Researcher: The starting design is a 74-residue minibinder against part of human stromal interaction molecule 1.

Target: PEALQKWLQLTHEVEVQYYNIKKQNAEKQLMVAKEGAEKIKKKRNTLFGTFHVAHSSSLDDVDHKILTAKQALSEATAALRERLHRWQQIEILTGFQIVNN

Starting binder: HEREREERRRKAAEALAELIGFLKKIERKMQKDIDKEMKKAKKNKGDDNKEEESRLKKLSKKLKRAMELAKEIA

Modelled complex:
């Protein structure tokens, strides 16, 4: 009864904090990837007359990093939404107040 | 009438037990992930990594309390 409710509340709190950390890390990863892309674009513009068109591997790396970061952010955001829904269903099943806003 | 009520109680108890077992598995997974992330934060020295390590340590402590409490429920 009380121990079960305390455990569910604590587990919910931990899970929310866990996924919020994942979301924040994904946001930082995306910011770093976007900053890296801007640096590469500026270097290419600075090398006037000697354009590295055939050096596509560094652009592919940057695009891959941006895509990976966007996917991580989308996954973390979807996980937070899915977990909130699950915890609301647990509240219905148990009758306990678990989600604290 | 009485049998229907008793069967609903039994099904609810089974659902609760399955939920408890599932949540205990999730807690173990989270602990492994948190330990992995703390190792990564230690390797990357910096102010942002120190703050992340501190947040992960606090979260790990909370999670360990939850896992200790879970032993009383099972």
């Amino acid at each position: 009864p009380e121990a079960l409710q305390k455990w569910l509340q604590l587990t919910h709190e931990v899970e929310v904090q866990y996924y919020n950390i994942k979301k924040q890390n994904a946001e930082k990863q995306l910011m770093v990837a976007k900053e890296g892309a801007e640096k590469i674009k500026k270097k290419r513009n600075t090398l006037f007359g000697t354009f590295h068109v055939a050096h596509s591997s560094s652009l592919d790396d940057v695009d891959h990093k941006i895509l990976t970061a966007k996917q991580a952010l989308s996954e973390a955001t979807a996980a937070l939404r899915e977990r909130l829904h699950r915890w609301q269903q647990i509240e219905i099943l148990t009758g306990f107040q678990i989600v604290n806003n | 009438h009485e049998r229907e009520r008793e069967e609903r109680r039994r099904k609810a108890a089974e659902a609760l037990a399955e939920l408890i077992g599932f949540l205990k598995k999730i807690e173990r997974k989270m602990q492994k992930d948190i330990d992995k992330e703390m190792k990564k934060a230690k390797k990357n020295k910096g102010d942002d990594n120190k703050e992340e390590e501190s947040r992960l340590k606090k979260l790990s402590k909370k999670l360990k309390r939850a896992m200790e409490l879970a032993k009383e429920i099972a």

How does it sit?

Modeller: Its two helices lie against a helical surface. Binder Ile20, Leu23, Lys24, Leu69, Ala70 and Ile73 surround target Trp7, and binder Glu27 hydrogen-bonds to target Trp7 and Thr11. Further along, binder Met30, Leu59 and Leu63 meet target Val14. Every structure and outcome here is computed, with nothing measured. Each mutant is built on and compared with the template, the best binder so far.

Researcher: Would you expect Lys24Gln/Leu63Ser to destabilise the complex?

Modeller: Yes, the predicted destabilisation is large. Binder Lys24 rests against target Trp7, and binder Leu63 against target Val14; both replacements nearly lose contact. Small, polar serine probably leaves a hydrophobic space unfilled, though either mutation could contribute.

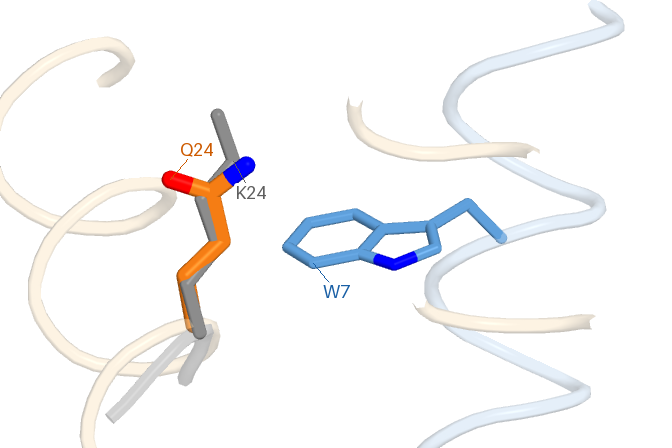
Lys24Gln beside target Trp7, with the old side chain gray, the new one orange and the target blue. The close-ups each come from a single predicted structure, whose polar contacts are dashed; a bond that most other predictions lack is treated as absent in the text.

Researcher: Is it correct that Met30His/Leu63Met outperforms the template?

Modeller: No, it is predicted to underperform. Binder Met63 still reaches target Val14, but His30 on the first helix trades target Val14 and Glu15 for Tyr19, keeping Tyr18. Thinner cover over that valine may outweigh a new salt bridge from binder Asp33 to target Lys22.

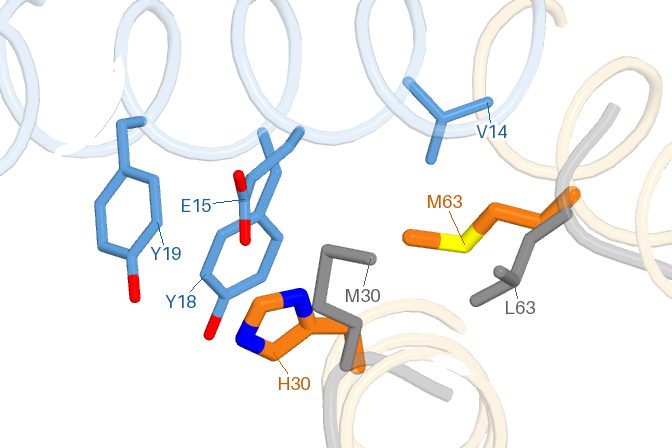
Met30His/Leu63Met with target Val14, Glu15, Tyr18 and Tyr19.

Researcher: I only have budget for mutants that improve binding. Does Glu52Ala/Arg65Trp qualify?

Modeller: It doesn't; predicted binding is flat. On the binder's second helix, Ala52 gives up a hydrogen bond to target Asn25, while Trp65 settles against target Leu10, which arginine only grazes. The effects may cancel, or both may be small.

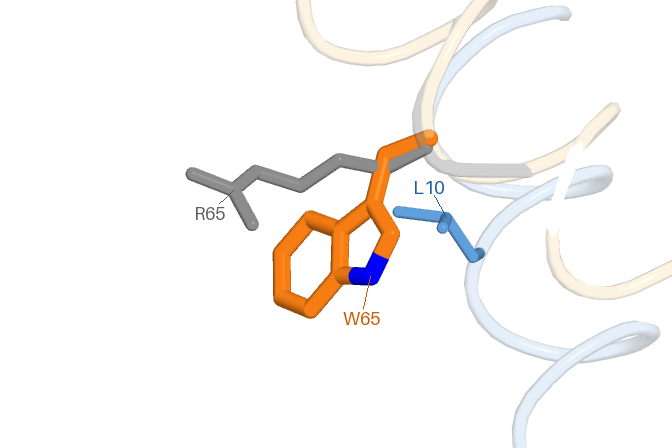
Arg65Trp beside target Leu10.

Researcher: Could you say whether Glu27Asn/Leu69Val is favourable for binding?

Modeller: It is predicted to be unfavourable. Binder Asn27 keeps the hydrogen bonds but stops packing against target Thr11, while binder Val69 adds target Ala3. Binder Leu16 and Ile20 leave target Leu4, and binder Leu19 and Leu23 reach target Leu8. The shorter side chains may shift how the first helix sits.

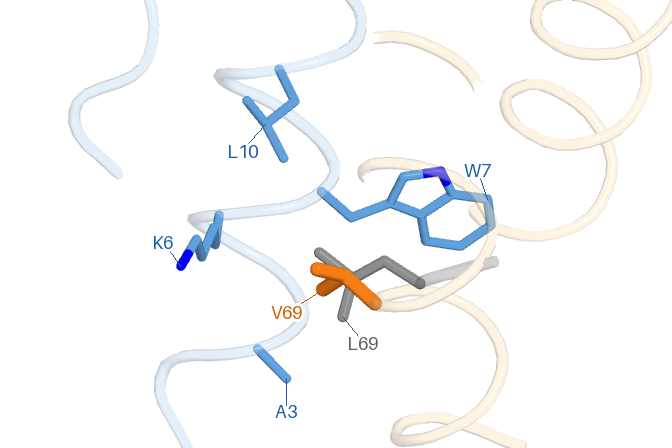
Leu69Val with target Ala3, Lys6, Trp7 and Leu10.

Researcher: Does Ile20Met/Lys24Leu favour binding or disfavour it?

Modeller: It disfavours it in the prediction. Both new side chains still meet target Trp7, but binder Met20 lacks isoleucine's contact with target Leu4. Extra hydrophobicity near the tryptophan seems insufficient in itself.

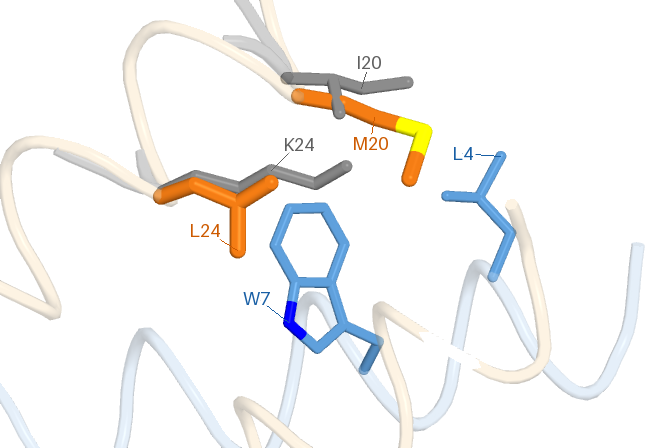
Ile20Met/Lys24Leu with target Leu4 and Trp7.

Researcher: Would you expect Lys62His/Leu63Phe to destabilise the complex?

Modeller: Yes, the predicted loss is large. In the template, binder Lys62 forms a salt bridge with target Glu13, and binder Leu63 touches target Val14. The mutant cannot be placed reliably, so its contacts are unknown. Mostly uncharged histidine could forfeit the bridge, and phenylalanine could crowd the valine.

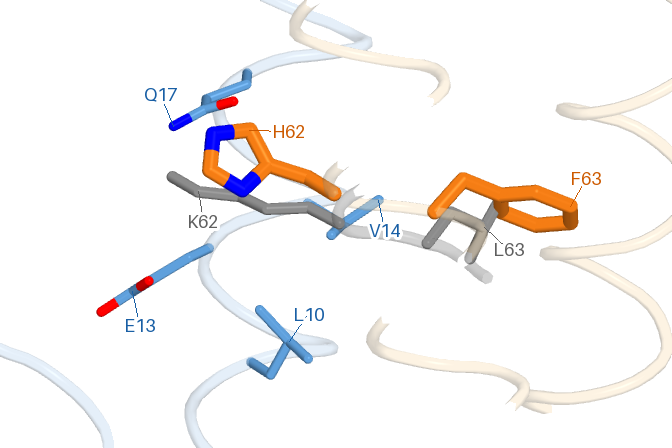
Lys62His/Leu63Phe with target Leu10, Glu13, Val14 and Gln17.

Researcher: Is it correct that Leu19Met/Glu37Asp outperforms the template?

Modeller: Yes, it is predicted to bind better, and it becomes the template. On the binder's first helix, flexible Met19 keeps target Ile90 and adds Leu93. Binder Glu37 has no lasting contact, whereas Asp37 forms a salt bridge with target Lys22 and takes over from binder Asp33 in hydrogen-bonding to target Tyr18. Binder Ala15, Leu23 and Leu56 also gain packing. Either mutation, or both, could supply the benefit.

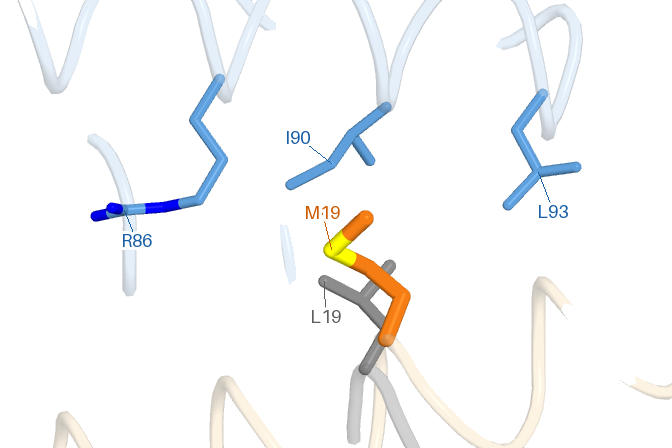
Leu19Met with target Arg86, Ile90 and Leu93.

Researcher: Does Arg55Gln/Leu59Ala qualify for my budget?

Modeller: It doesn't; computed binding is about level. Binder Gln55 keeps target Ile21 but drops the hydrogen bond to target Gln24. Binder Ala59 retains target Gln17 while losing Val14 and Tyr18. Binder Lys62 picks up target Leu10, but the contacts don't really explain why the losses are tolerated.

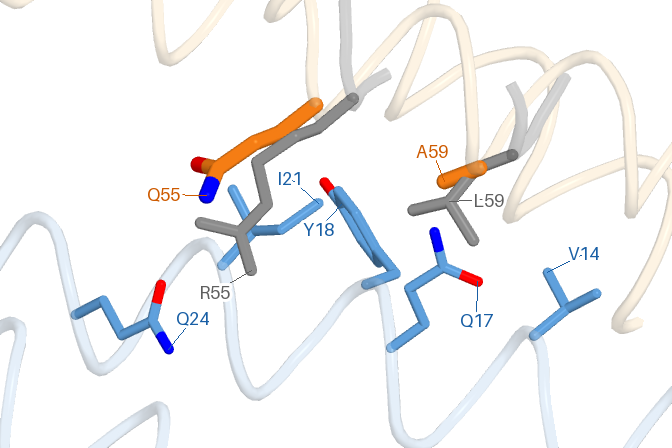
Arg55Gln/Leu59Ala with target Val14, Gln17, Tyr18, Ile21 and Gln24.

Researcher: Is Glu27Gln/Asp48Lys a favourable change?

Modeller: No, it is modelled as unfavourable. Binder Gln27 preserves the contacts with target Trp7 and Thr11. In this template, binder Asp48 forms a salt bridge with target Lys28, which Lys48 hardly reaches. Replacing an attractive pair with like charges plausibly hurts, although neutralising binder Glu27 may matter too.

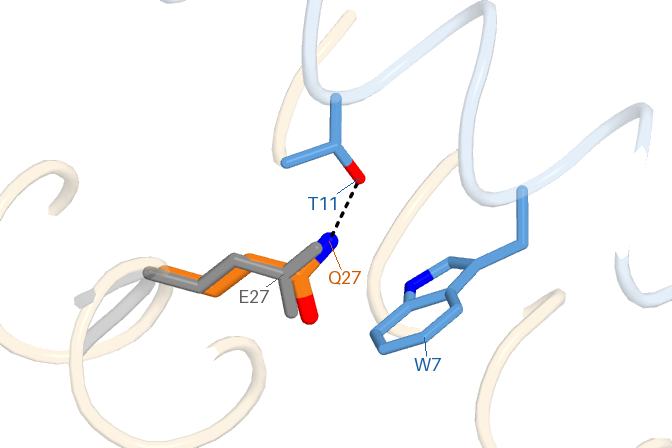
Glu27Gln with target Trp7 and Thr11.

Researcher: Does Leu63His/Ala70Met favour binding or disfavour it?

Modeller: It strongly disfavours predicted binding. The two positions still touch target Val14 and Trp7 respectively, but binder Met30 loses target Val14 and binder Leu16 loses target Leu4. A polar ring in a hydrophobic patch, or extra bulk against the tryptophan, may disturb the wider fit.

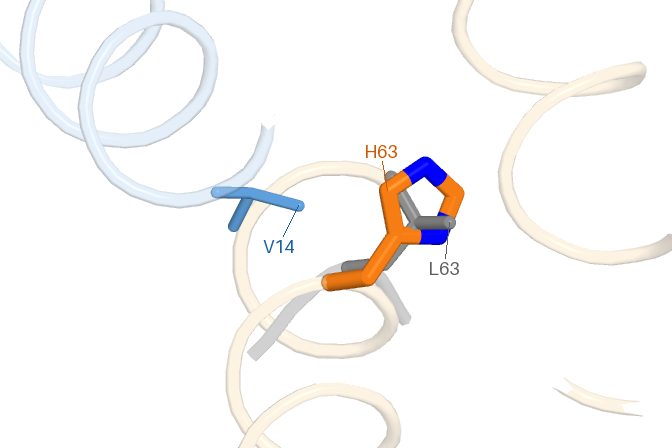
Leu63His beside target Val14.

Researcher: Would you expect Leu59Tyr/Ala70Leu to destabilise the complex?

Modeller: Yes, severely, according to the prediction. In the template, binder Leu59 nestles among target Val14, Gln17 and Tyr18, and binder Ala70 lies against target Trp7. Both replacements are larger, so crowding is plausible, but there is no dependable arrangement of the mutant to confirm it.

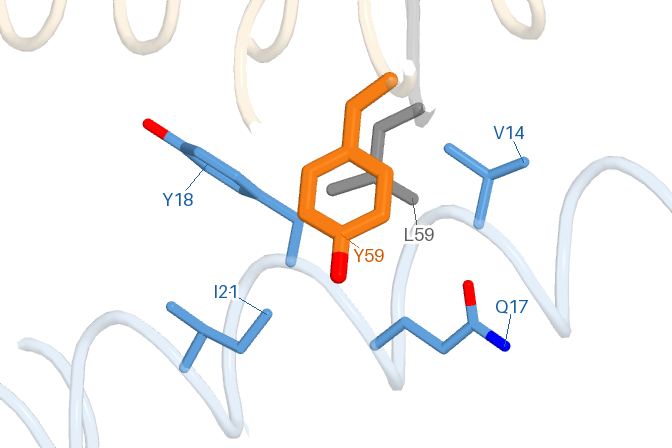
Leu59Tyr with target Val14, Gln17, Tyr18 and Ile21.

Researcher: Is it correct that Lys24Pro/Glu52Asp outperforms the template?

Modeller: No, it is expected to underperform. Binder Pro24 still touches target Trp7, and binder Asp52 keeps the hydrogen bond to target Asn25. However, binder Ala15 and Phe22 lose target Leu93 and Arg86 respectively, and binder Leu16 moves from target Leu4 to Thr94. Proline lacks a backbone amide hydrogen and may distort the first helix.

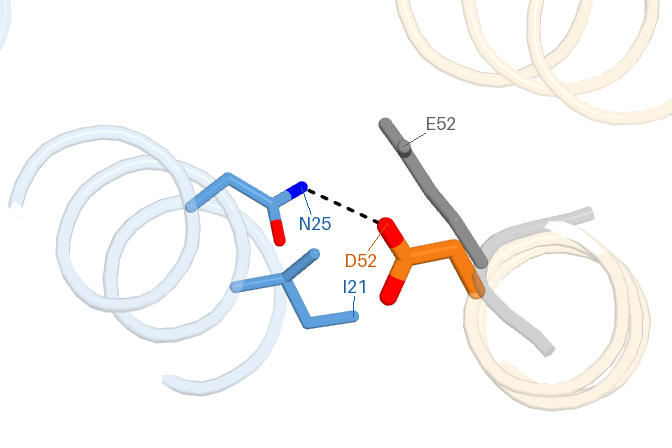
Glu52Asp with target Ile21 and Asn25.

Researcher: Does Asp37Trp/Ala66Val earn a place in my budget?

Modeller: It doesn't; modelled binding is essentially unchanged. Binder Trp37 exchanges aspartate's polar bonds for packing against target Tyr18, Ile21 and Lys22. Binder Val66 keeps its backbone hydrogen bond to target Trp7 and adds packing there and on target Thr11. Contacts lost by binder Ala15, Ile20 and Phe22 may offset the gains.

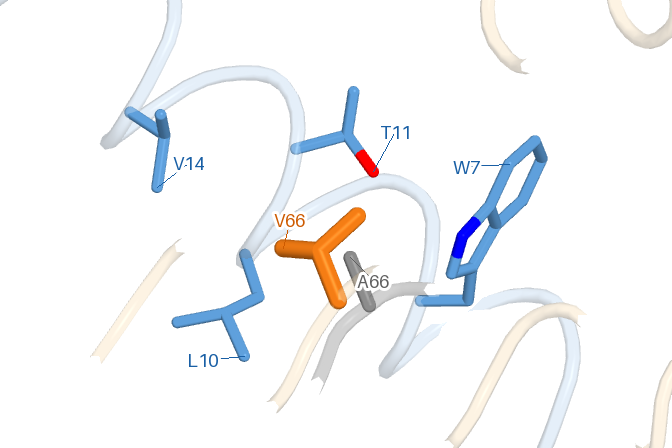
Ala66Val with target Trp7, Leu10, Thr11 and Val14.

Researcher: Could you say whether Leu23Tyr/Asp37Trp is favourable?

Modeller: It is predicted to be neutral. Binder Tyr23 loses target Ile90 but reaches target Thr11 and Arg86 and hydrogen-bonds to target Glu15 and Trp87. Binder Trp37 again swaps polar bonds for packing, while binder Ala15, Leu16 and Ile34 lose contacts. The interface seems rearranged with no net benefit.

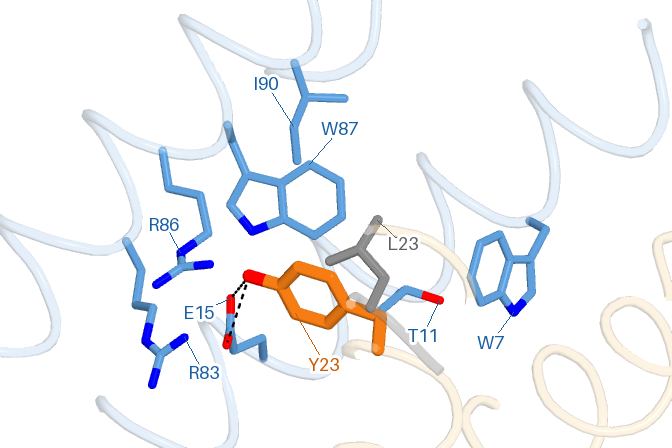
Leu23Tyr with target Trp7, Thr11, Glu15, Arg86, Trp87 and Ile90.

Researcher: Does Leu23Phe/Asp33Asn favour binding or disfavour it?

Modeller: It disfavours it by a wide computed margin. Binder Phe23 keeps leucine's partners and adds target Leu8, and binder Asn33 stays against target Tyr18. Binder Met30 loses that tyrosine, and binder Ala15 loses target Leu93. These changes don't explain so large a drop, and ring size alone is doubtful, since the Tyr23 mutant holds level.

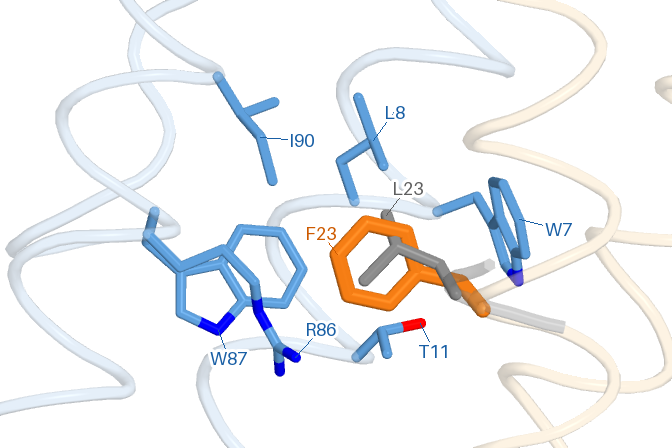
Leu23Phe with target Trp7, Leu8, Trp87 and Ile90.

Researcher: Would you expect Ala12Arg/Asp48Ile to destabilise the complex?

Modeller: No, it is predicted to stabilise it, and both mutations join the template. Binder Arg12, like alanine, only brushes target Leu93. Binder Ile48 replaces the salt bridge to target Lys28 with packing against that lysine and target Gln29, whose side chains offer nonpolar stems. Binder Glu51 now pairs with target Lys28, binder Glu52 pairs with target Lys22, and binder Met19 reaches target Leu8. Gaining packing while neighbours supply the charge may explain the benefit, though neither mutation is tested alone.

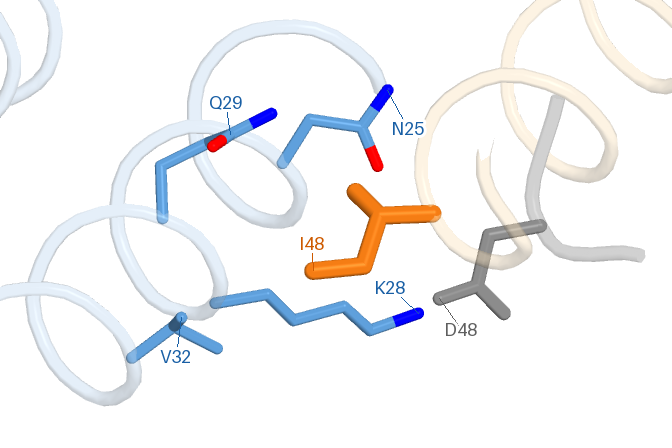
Asp48Ile with target Asn25, Lys28, Gln29 and Val32.

Researcher: Which design is best overall?

Modeller: The one carrying Ala12Arg/Leu19Met/Glu37Asp/Asp48Ile. It is predicted to bind better than the start, with a confidently modelled interface.

Final binder: HEREREERRRKRAEALAEMIGFLKKIERKMQKDIDKDMKKAKKNKGDINKEEESRLKKLSKKLKRAMELAKEIA

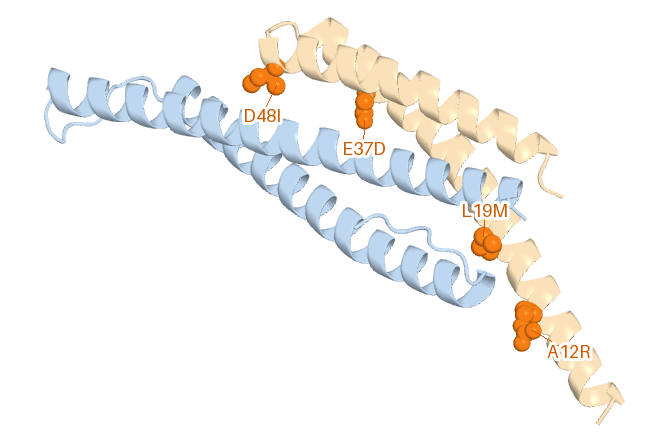
The whole final complex, with the target pale blue, the binder pale orange and side chains that differ from the start as orange spheres.

Researcher: What does this target want from a binder?

Modeller: The predictions favour closely fitted hydrophobic side chains, although paired mutations make each position's preference an inference. Around target Trp7, that means binder Ile20, Leu23, Leu69, Ile73, the stem of Lys24 and a small Ala70, with Glu27 supplying hydrogen bonds. Target Val14 suits binder Met30 and Leu63, and the patch at target Ile90 and Leu93 suits binder Met19.

Around that core, they favour complementary charges: binder Lys62 by target Glu13, binder Asp37 and Glu52 by target Lys22, and binder Glu51 by target Lys28, with nonpolar Ile48 alongside. Binder positions 37, 52, 55, 59, 65 and 66 tolerate some substitution, as does 23 with tyrosine.

The predictions argue against proline within the first helix and a positive charge at binder position 48. Above all, they discourage replacing binder Leu63 or enlarging binder Ala70, since every mutant that does either fares worse.